Side chain choices in an antibody Fv designed against a bacterial lactoylglutathione lyase

Target, a bacterial lactoylglutathione lyase: MLRTDHVALPVSDMDEAIKFYVEKLGLPLLSREVDPVQQEEFTFLALEGGNLELLKSLAHPFEKPQLKPPYCPHLALATEDMTATLKLIEEQHLPIVTGPLKIEDKVTWLYIADPDNNVIEFVQWLAQ

Starting Fv: VH: EVTLKESGPALVKPTQTLTLTCTFSGFSFDVIGLGVGWIRQPPGKALEWLANIYSNDEKNYNPSLKNRLTISKDTSKNQVVLTMTNMDPVDTATYYCARADSGFNDVWGQGTMVTVSS VL: DIQMTQSPSSLSASVGDRVTITCLASEDIKGWLAWYQQKPGKAPKLLIYAALALQSGVPSRFSGSGSGTDYTLTISSLQPEDFATYYCQQAYSSSLTFGGGTKVEIK

This is the structural model for those sequences.
């Protein structure tokens, strides 16, 4: 009955966030809008099984979180090729928080940070 | 980088139809919430909004001018076109196109001066 | 049509002064207000959107305030490069309207 609709990440600058998620990570941009009544600006990007919302408060100053273990909350995106993902990270100069990490023959993963210190995980499962 | 550029005639005779083209780059015209608008400014005078068109083909016109204005888009060319009929010397102005995000014009073209005289 | 009445139409101020420009809407526009700066011979530049929000790259000495029908642009410490004309614009209606402009002269 319940299904994923979206996950939201707070952002301080919508143009910079769109550059990160759309231009560098390749997520499809669906919409961007300003809501002066709620004092918010929001952008929806496509994921499989739901959307990613980038949400900027217009009424409240942004406070960039510290990057500290266990690096939560985070959004995890699956990759079929971690080597290719690492090459993308290098080419686009995406900041690695930690990793690659692994459990032998089961999974490899790593964490990056977006411009606002939202943590993004890339994960590759080796056995389904 | 988002850019917009206006093109069209610099001189138009009274009663003629003005056609202006806005060519833009750096954004897709298939994003819900984004649009392109036209604004004019007579020399030494205030800004006056003319029309806008959104990615969903919603079109809005200045009510005092709506019978003279037509706005359209060509997404394959990244262009928005404005036509204004029955030009008069009072329509002499700099014409700007601008990207609209929910009606807020966040990026502007440099403008093109259109003079209407015999 | 929503009328936007801007005041004053012009003002003179010294570098370092606090400058306040007001914009009155003929009806409640619920925060759907933008402020633009325009220098002579140049296109307008967005400063403030949604009444309060500072556009990226705009100096923090600019701020917006207000609600309902009454809106204000404030320059906390006027700089020589702030010599320009300022416009408000409502986006509440599908029929957008601009204020008449406020010319700021440094003197």
């Amino acid at each position: 009955m319940l299904r994923t609709d979206h996950v939201a990440l707070p952002v301080s600058d919508m143009d910079e966030a769109i550059k990160f998620y759309v231009e560098k990570l390749g997520l499809p941009l669906l919409s961007r809008e300003v809501d002066p009544v709620q004092q918010e600006e929001f952008t929806f990007l496509a994921l499989e099984g739901g959307n990613l919302e980038l949400l900027k408060s217009l009424a409240h100053p942004f406070e960039k979180p510290q990057l500290k273990p266990p690096y939560c909350p985070h959004l995890a995106l699956a990759t079929e090729d971690m080597t290719a993902t690492l090459k993308l990270i290098e080419e686009q100069h995406l900041p690695i928080v930690t990793g690659p990490l692994k459990i032998e023959d089961k999974v490899t993963w790593l964490y990056i940070a977006d411009p606002d210190n939202n943590v993004i995980e890339f994960v590759q499962w080796l056995a389904q | 980088e988002v850019t917009l550029k206006e093109s069209g005639p610099a001189l138009v005779k009274p009663t003629q139809t003005l056609t202006l083209t806005c060519t833009f780059s750096g954004f897709s015209f298939d994003v819900i919430g984004l649009g392109v608008g036209w604004i004019r400014q007579p020399p030494g005078k205030a800004l006056e909004w003319l029309a806008n068109i959104y990615s969903n083909d919603e079109k809005n016109y200045n009510p005092s001018l709506k019978n003279r204005l037509t706005i359209s888009k060509d997404t394959s060319k990244n262009q928005v076109v404005l036509t204004m009929t029955n030009m008069d010397p009072v329509d002499t102005a700099t014409y700007y196109c601008a990207r609209a995000d929910s009606g807020f014009n966040d990026v502007w073209g440099q403008g093109t001066m259109v003079t209407v005289s015999s | 049509d929503i009328q936007m009445t801007q005041s004053p139409s012009s003002l003179s101020a010294s570098v370092g002064d606090r400058v306040t420009i007001t914009c009155l809407a003929s009806e409640d526009i619920k925060g759907w207000l933008a402020w633009y700066q325009q220098k002579p011979g140049k296109a307008p530049k967005l400063l403030i959107y949604a009444a309060l929000a500072l556009q990226s790259g705009v100096p923090s000495r600019f701020s917006g305030s207000g609600s309902g029908t009454d809106y204000t642009l404030t320059i906390s410490s006027l700089q020589p490069e702030d010599f320009a004309t300022y416009y408000c614009q409502q986006a509440y209606s599908s029929s957008l309207t601009f204020g008449g402009g406020t010319k700021v002269e440094i003197k």

The site centres on the target's strand from Leu30 to Val34 and the following loop around Pro36, with Asp13, Gln39, Glu41, Lys56 and Leu58 also taking part. The antibody's heavy chain (HC) runs along the strand, while its light chain (LC) meets Pro36 and the adjoining surface. Antibody residues always carry an HC or LC prefix here, and numbering is sequential along each chain. All structures and effects come from computer prediction, so real binding may differ.

Trial 1 puts leucine in place of LC Trp32 and isoleucine in place of LC Ala50, and the variant is predicted to bind much worse than the starting design. Both original residues, in CDR-L1 and CDR-L2 respectively, rest against the target's Pro36, and the alanine's backbone hydrogen bonds to Gln39. The variant has no reliable placement on the target. Proline sits well against an aromatic face, so losing the tryptophan may hurt, as may crowding from isoleucine, but their effects cannot be separated.

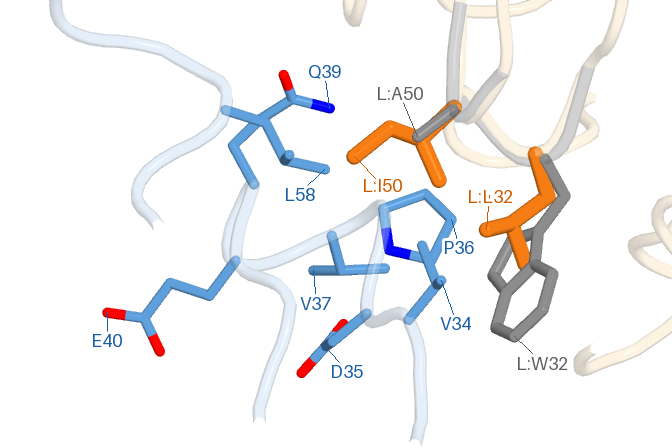
Leucine in place of LC Trp32 and isoleucine in place of LC Ala50, laid onto the earlier pose, with old side chains gray, new ones orange and target residues, including Pro36 and Gln39, blue. Each close-up shows one of several predicted models, with close polar atoms joined by dashes; the discussion ignores those that don't recur across predictions.

Trial 2 combines threonine in place of HC Ser102 with valine in place of LC Tyr49. Predicted binding is much weaker. The serine, in CDR-H3, lies against the target's Val34 and hydrogen bonds to its backbone. The tyrosine, a framework residue, contacts Val34 and Leu58 while hydrogen bonding to Glu41 and Lys56. No dependable complex emerges for the variant. Threonine at least keeps a hydroxyl, whereas valine has neither tyrosine's reach nor its polar tip, though either mutation could contribute.

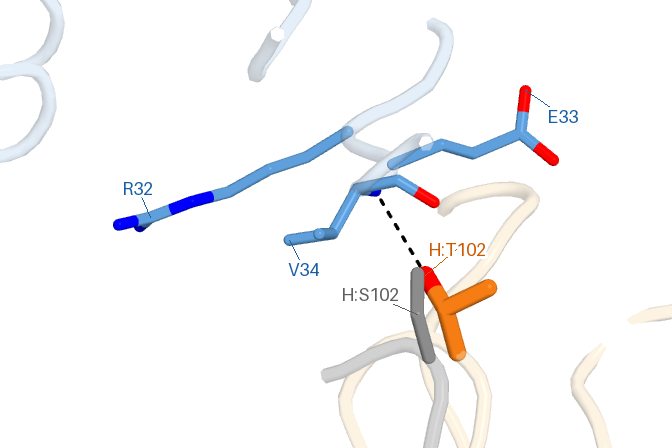
Threonine in place of HC Ser102, beside the target's Arg32, Glu33 and Val34.

Trial 3 tries aspartate in place of LC Tyr49, which is expected to give a much weaker binder. The new contacts are too uncertain to read. Aspartate could in principle pair with the target's Lys56, but it is short, offers little to the hydrophobic Val34 and Leu58, and brings negative charge toward Glu41. The position probably needs tyrosine's combination of ring and hydroxyl.

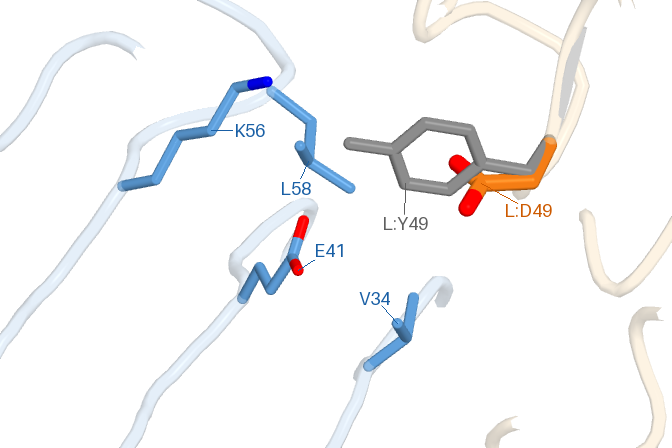
Aspartate in place of LC Tyr49, laid onto the earlier pose among the target's Val34, Glu41, Lys56 and Leu58.

In trial 4, with tyrosine in place of HC Leu34 and valine in place of LC Ala53, the Fv is predicted to bind much worse. The CDR-H1 leucine leans on the target's Arg32, and the CDR-L2 alanine on Leu58. Both replacements add bulk where the surfaces already meet, so crowding at either spot is plausible, but there is no trustworthy pose to check this against.

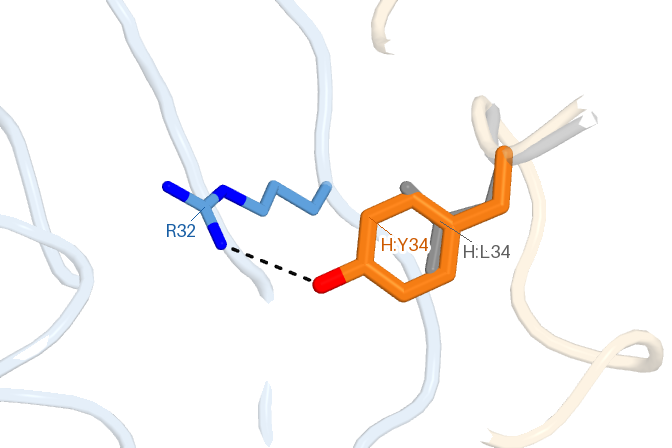
Tyrosine in place of HC Leu34, next to the target's Arg32.

Trial 5 introduces histidine in place of HC Ser102, and predicted binding is much weaker. Serine's hydrogen bond to the backbone of the target's Val34 requires a close approach, and the histidine variant finds no convincing position on the target. An imidazole ring is probably too large to stand in for that small hydroxyl.

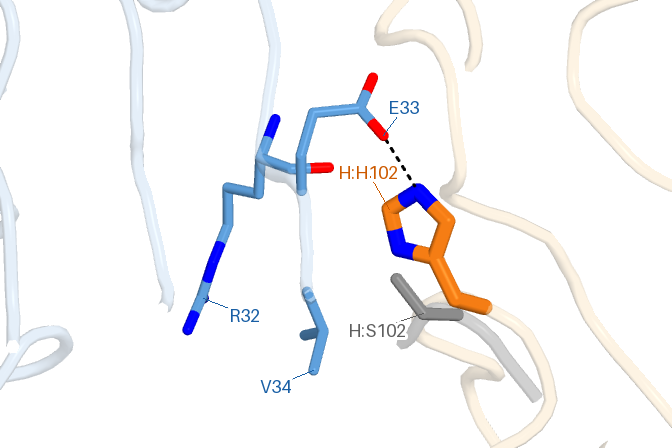
Histidine in place of HC Ser102, with the target's Arg32, Glu33 and Val34.

Trial 6 puts lysine in place of both HC Ile32 and HC Tyr54. This variant is predicted to bind better and becomes the running best. In CDR-H1, HC Lys32 does what isoleucine does, forming backbone hydrogen bonds with the backbone of the target's Leu30 and Arg32 and resting on Ser31. HC position 54, in CDR-H2, has no consistent target contact with either side chain. Elsewhere, LC Tyr49 gains packing against Glu41. These contacts do not clearly explain the gain or show which lysine matters.

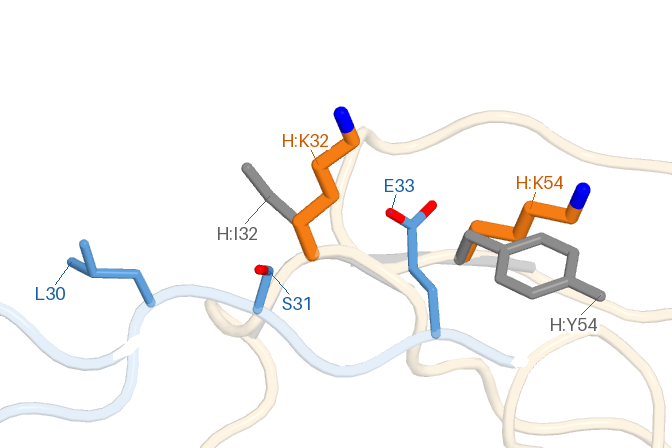
Lysine in place of HC Ile32 and of HC Tyr54, with the target's Leu30, Ser31 and Glu33.

Trial 7, leucine in place of LC Ala50, is expected to yield a much weaker binder than the new running best. Alanine fits against the target's Pro36 with its backbone close enough to hydrogen bond to Gln39, whereas the leucine variant cannot be placed with confidence. A larger side chain probably forces the surfaces apart, which would also fit the isoleucine of trial 1.

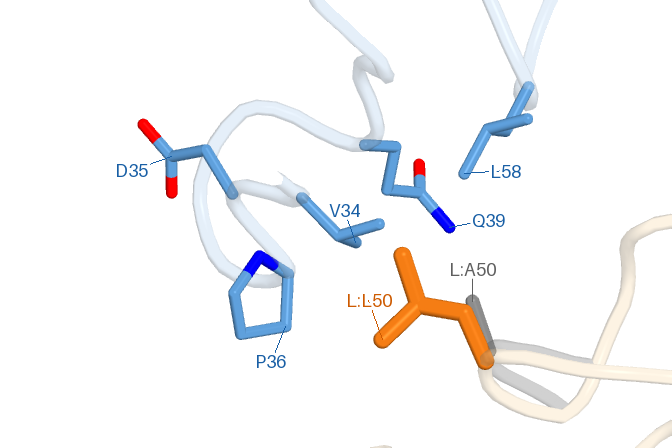
Leucine in place of LC Ala50, near the target's Val34, Pro36, Gln39 and Leu58.

Trial 8 has valine in place of HC Leu34 and is predicted to bind worse. Leucine lies against the target's Arg32, but the shorter valine only grazes it. HC Lys32 picks up a contact with Glu33, without making up the difference. Arginine has a long hydrocarbon stem that can support nonpolar packing, and leucine may simply have the reach to use it.

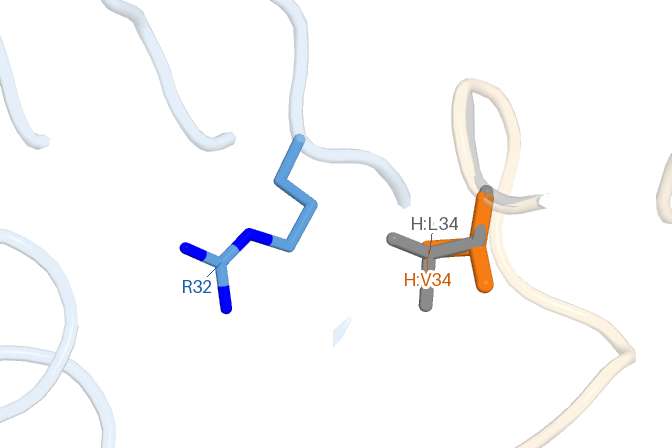
Valine in place of HC Leu34, beside the target's Arg32.

With tryptophan in place of HC Phe104 in trial 9, predicted binding is much weaker. Either ring at this CDR-H3 position contacts the target's Val34 and Pro36, so the contacts alone do not account for the loss. The larger indole may fit less comfortably or strain the loop. Touching the same residues does not make two side chains equivalent.

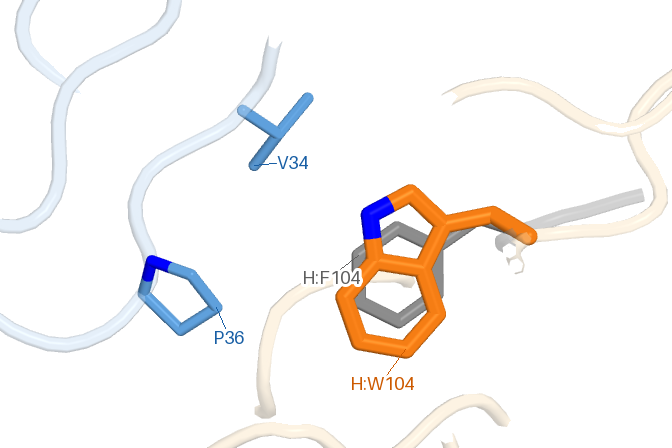
Tryptophan in place of HC Phe104, with the target's Val34 and Pro36.

Trial 10 pairs tyrosine in place of HC Val31 with isoleucine in place of LC Trp32, and the result is expected to be a much weaker binder. In the running best, the CDR-H1 valine sits against the target's Leu29 and Ser31, and the tryptophan covers Pro36. The variant's binding mode is unresolved. As in trial 1, an aliphatic residue replaces the tryptophan, which hints that the ring matters, but each time another mutation could be responsible.

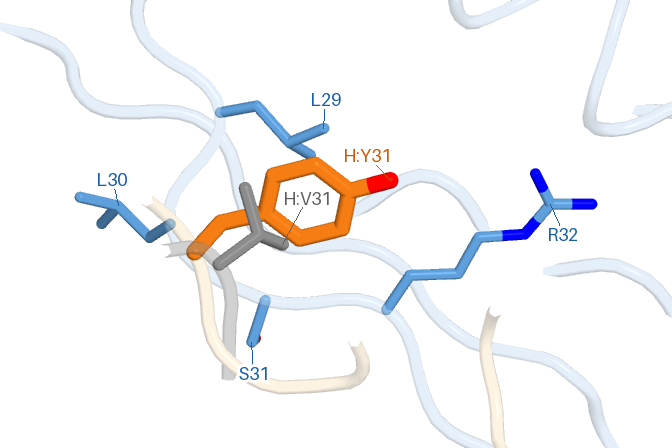
Tyrosine in place of HC Val31, along the target's Leu29, Leu30, Ser31 and Arg32.

Trial 11 puts isoleucine in place of HC Lys32 and asparagine in place of LC Leu52. Predicted binding is about the same, and neither mutation is carried forward. Isoleucine keeps the backbone pairing with the target's Leu30 and Arg32 and the contact with Ser31. In CDR-L2, asparagine hydrogen bonds to Gln39, which leucine only brushes in the running best. Both mutations may be nearly neutral, since an exposed hydrogen bond competes with water, or their effects may cancel.

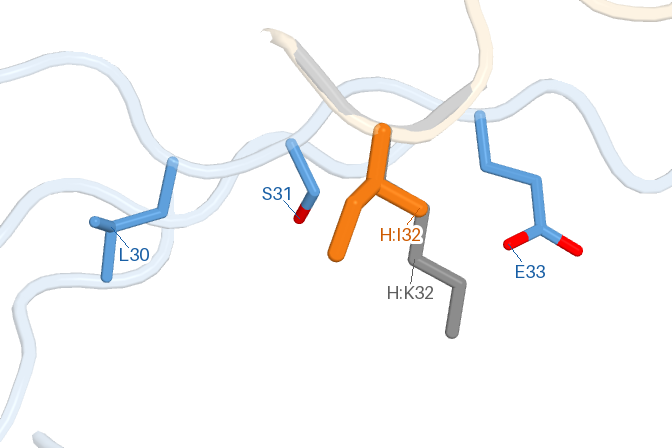
Isoleucine in place of HC Lys32, with the target's Leu30, Ser31 and Glu33.

Trial 12 tries glutamate in place of HC Leu34, and the Fv is predicted to bind worse. One might expect a salt bridge with the target's Arg32, but glutamate gives up leucine's packing there and makes no lasting target contact. HC Lys32 gains a contact with Glu33, while LC Tyr49 loses its packing against Glu41. An opposite charge nearby seems of little use without the geometry to pair.

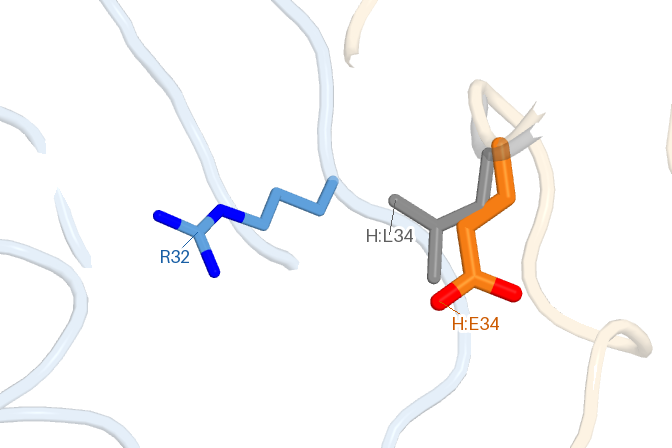
Glutamate in place of HC Leu34, near the target's Arg32.

Trial 13 brings leucine in place of HC Phe29 and glutamate in place of LC Lys30. Predicted binding is stronger, and both mutations join the running best. HC position 29, in CDR-H1, makes no regular contact with the target before or after, and LC position 30, in CDR-L1, only skims Pro36 and Val37 with either charge. The contacts leave the gain unexplained. A change in loop shape or in longer-range electrostatics is possible, and neither mutation can be credited alone.

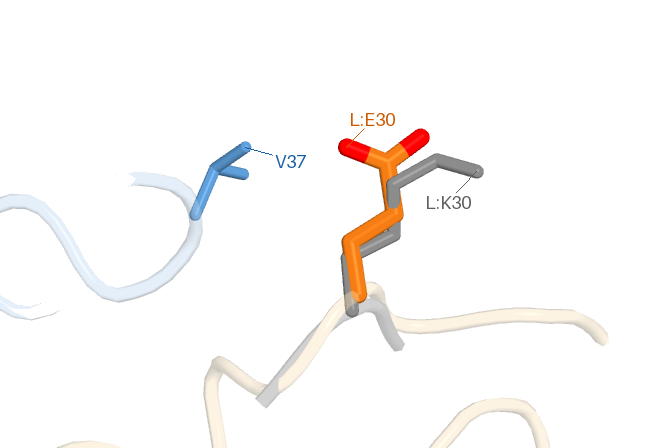
Glutamate in place of LC Lys30, near the target's Val37.

Trial 14, with threonine in place of HC Lys32 and aspartate in place of HC Leu34, is predicted to bind much worse. Threonine keeps the contact with the target's Ser31 and the backbone bond to Arg32, but the bond to Leu30 is gone. Aspartate hardly reaches Arg32, although LC Leu52 now settles against Gln39. Frayed strand pairing and the loss of leucine's packing may both contribute.

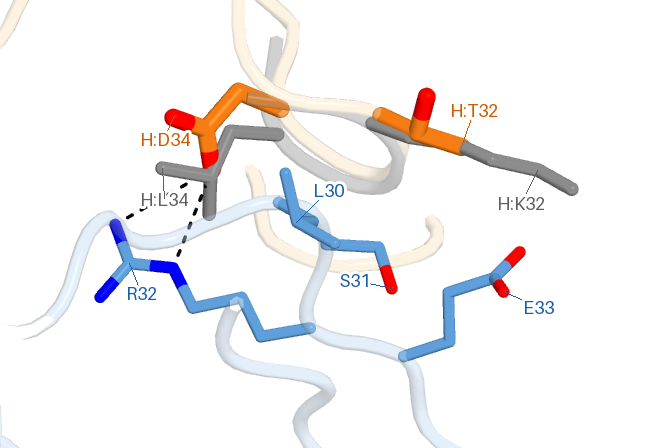
Threonine in place of HC Lys32 and aspartate in place of HC Leu34, along the target's Leu30 to Glu33.

Trial 15 puts isoleucine in place of HC Asp101, giving what is expected to be a stronger binder and the new running best. This CDR-H3 aspartate forms a salt bridge with the target's Arg32 but also lies near the negatively charged Glu41. Isoleucine instead packs against Arg32 and Glu33, while HC Leu34 loses its own contact with Arg32. The likely reading is that new packing and relief from charge repulsion together outweigh the salt bridge.

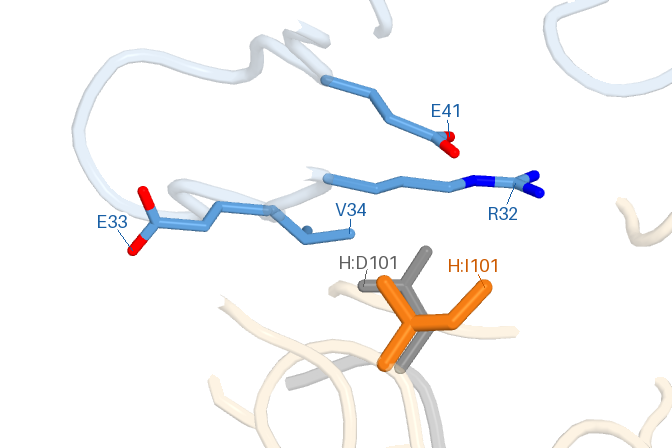
Isoleucine in place of HC Asp101, among the target's Arg32, Glu33, Val34 and Glu41.

The best design overall comes from trial 15 and is predicted to bind much better than the start, with a confidently modelled interface. The residues that differ from the start are HC Leu29, HC Lys32, HC Lys54, HC Ile101 and LC Glu30.

Final Fv: VH: EVTLKESGPALVKPTQTLTLTCTFSGFSLDVKGLGVGWIRQPPGKALEWLANIKSNDEKNYNPSLKNRLTISKDTSKNQVVLTMTNMDPVDTATYYCARAISGFNDVWGQGTMVTVSS VL: DIQMTQSPSSLSASVGDRVTITCLASEDIEGWLAWYQQKPGKAPKLLIYAALALQSGVPSRFSGSGSGTDYTLTISSLQPEDFATYYCQQAYSSSLTFGGGTKVEIK

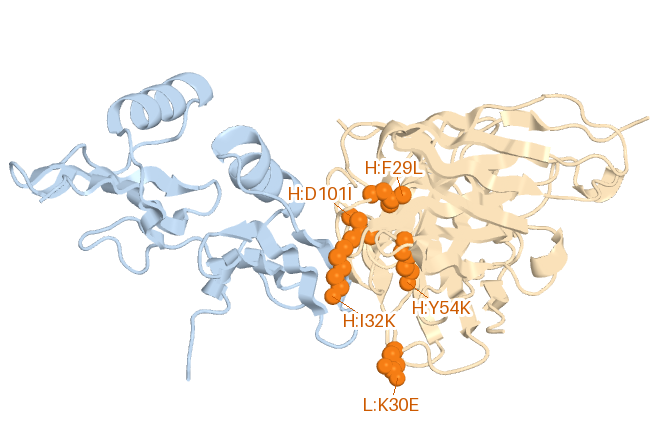
The whole final complex, with the target pale blue, the Fv pale orange and the side chains that differ from the start as orange spheres.

Against this target, the predictions favor a binder that hydrogen bonds to the backbone of the Leu30 to Val34 strand and packs closely around it. HC position 32 pairs through its backbone, with either lysine or isoleucine, and HC Ser102 supplies a small hydroxyl for the target's Val34. Beside Arg32, nonpolar side chains fare better than acidic ones: isoleucine is preferred to aspartate at HC position 101, and leucine to glutamate or the shorter valine at HC position 34, though those last comparisons are made with HC Asp101 still present.

Around Val34, Pro36 and Leu58, the predictions favor phenylalanine at HC position 104, tyrosine's ring and hydroxyl at LC position 49, and a small alanine at LC position 50. HC Val31, LC Trp32 and LC Ala53 are sensible to keep, although the evidence comes only from paired mutations. The changes to avoid are extra bulk at HC Ser102, HC Phe104 or LC Ala50, a short side chain in place of LC Tyr49, and an acid added merely because the target's Arg32 is nearby.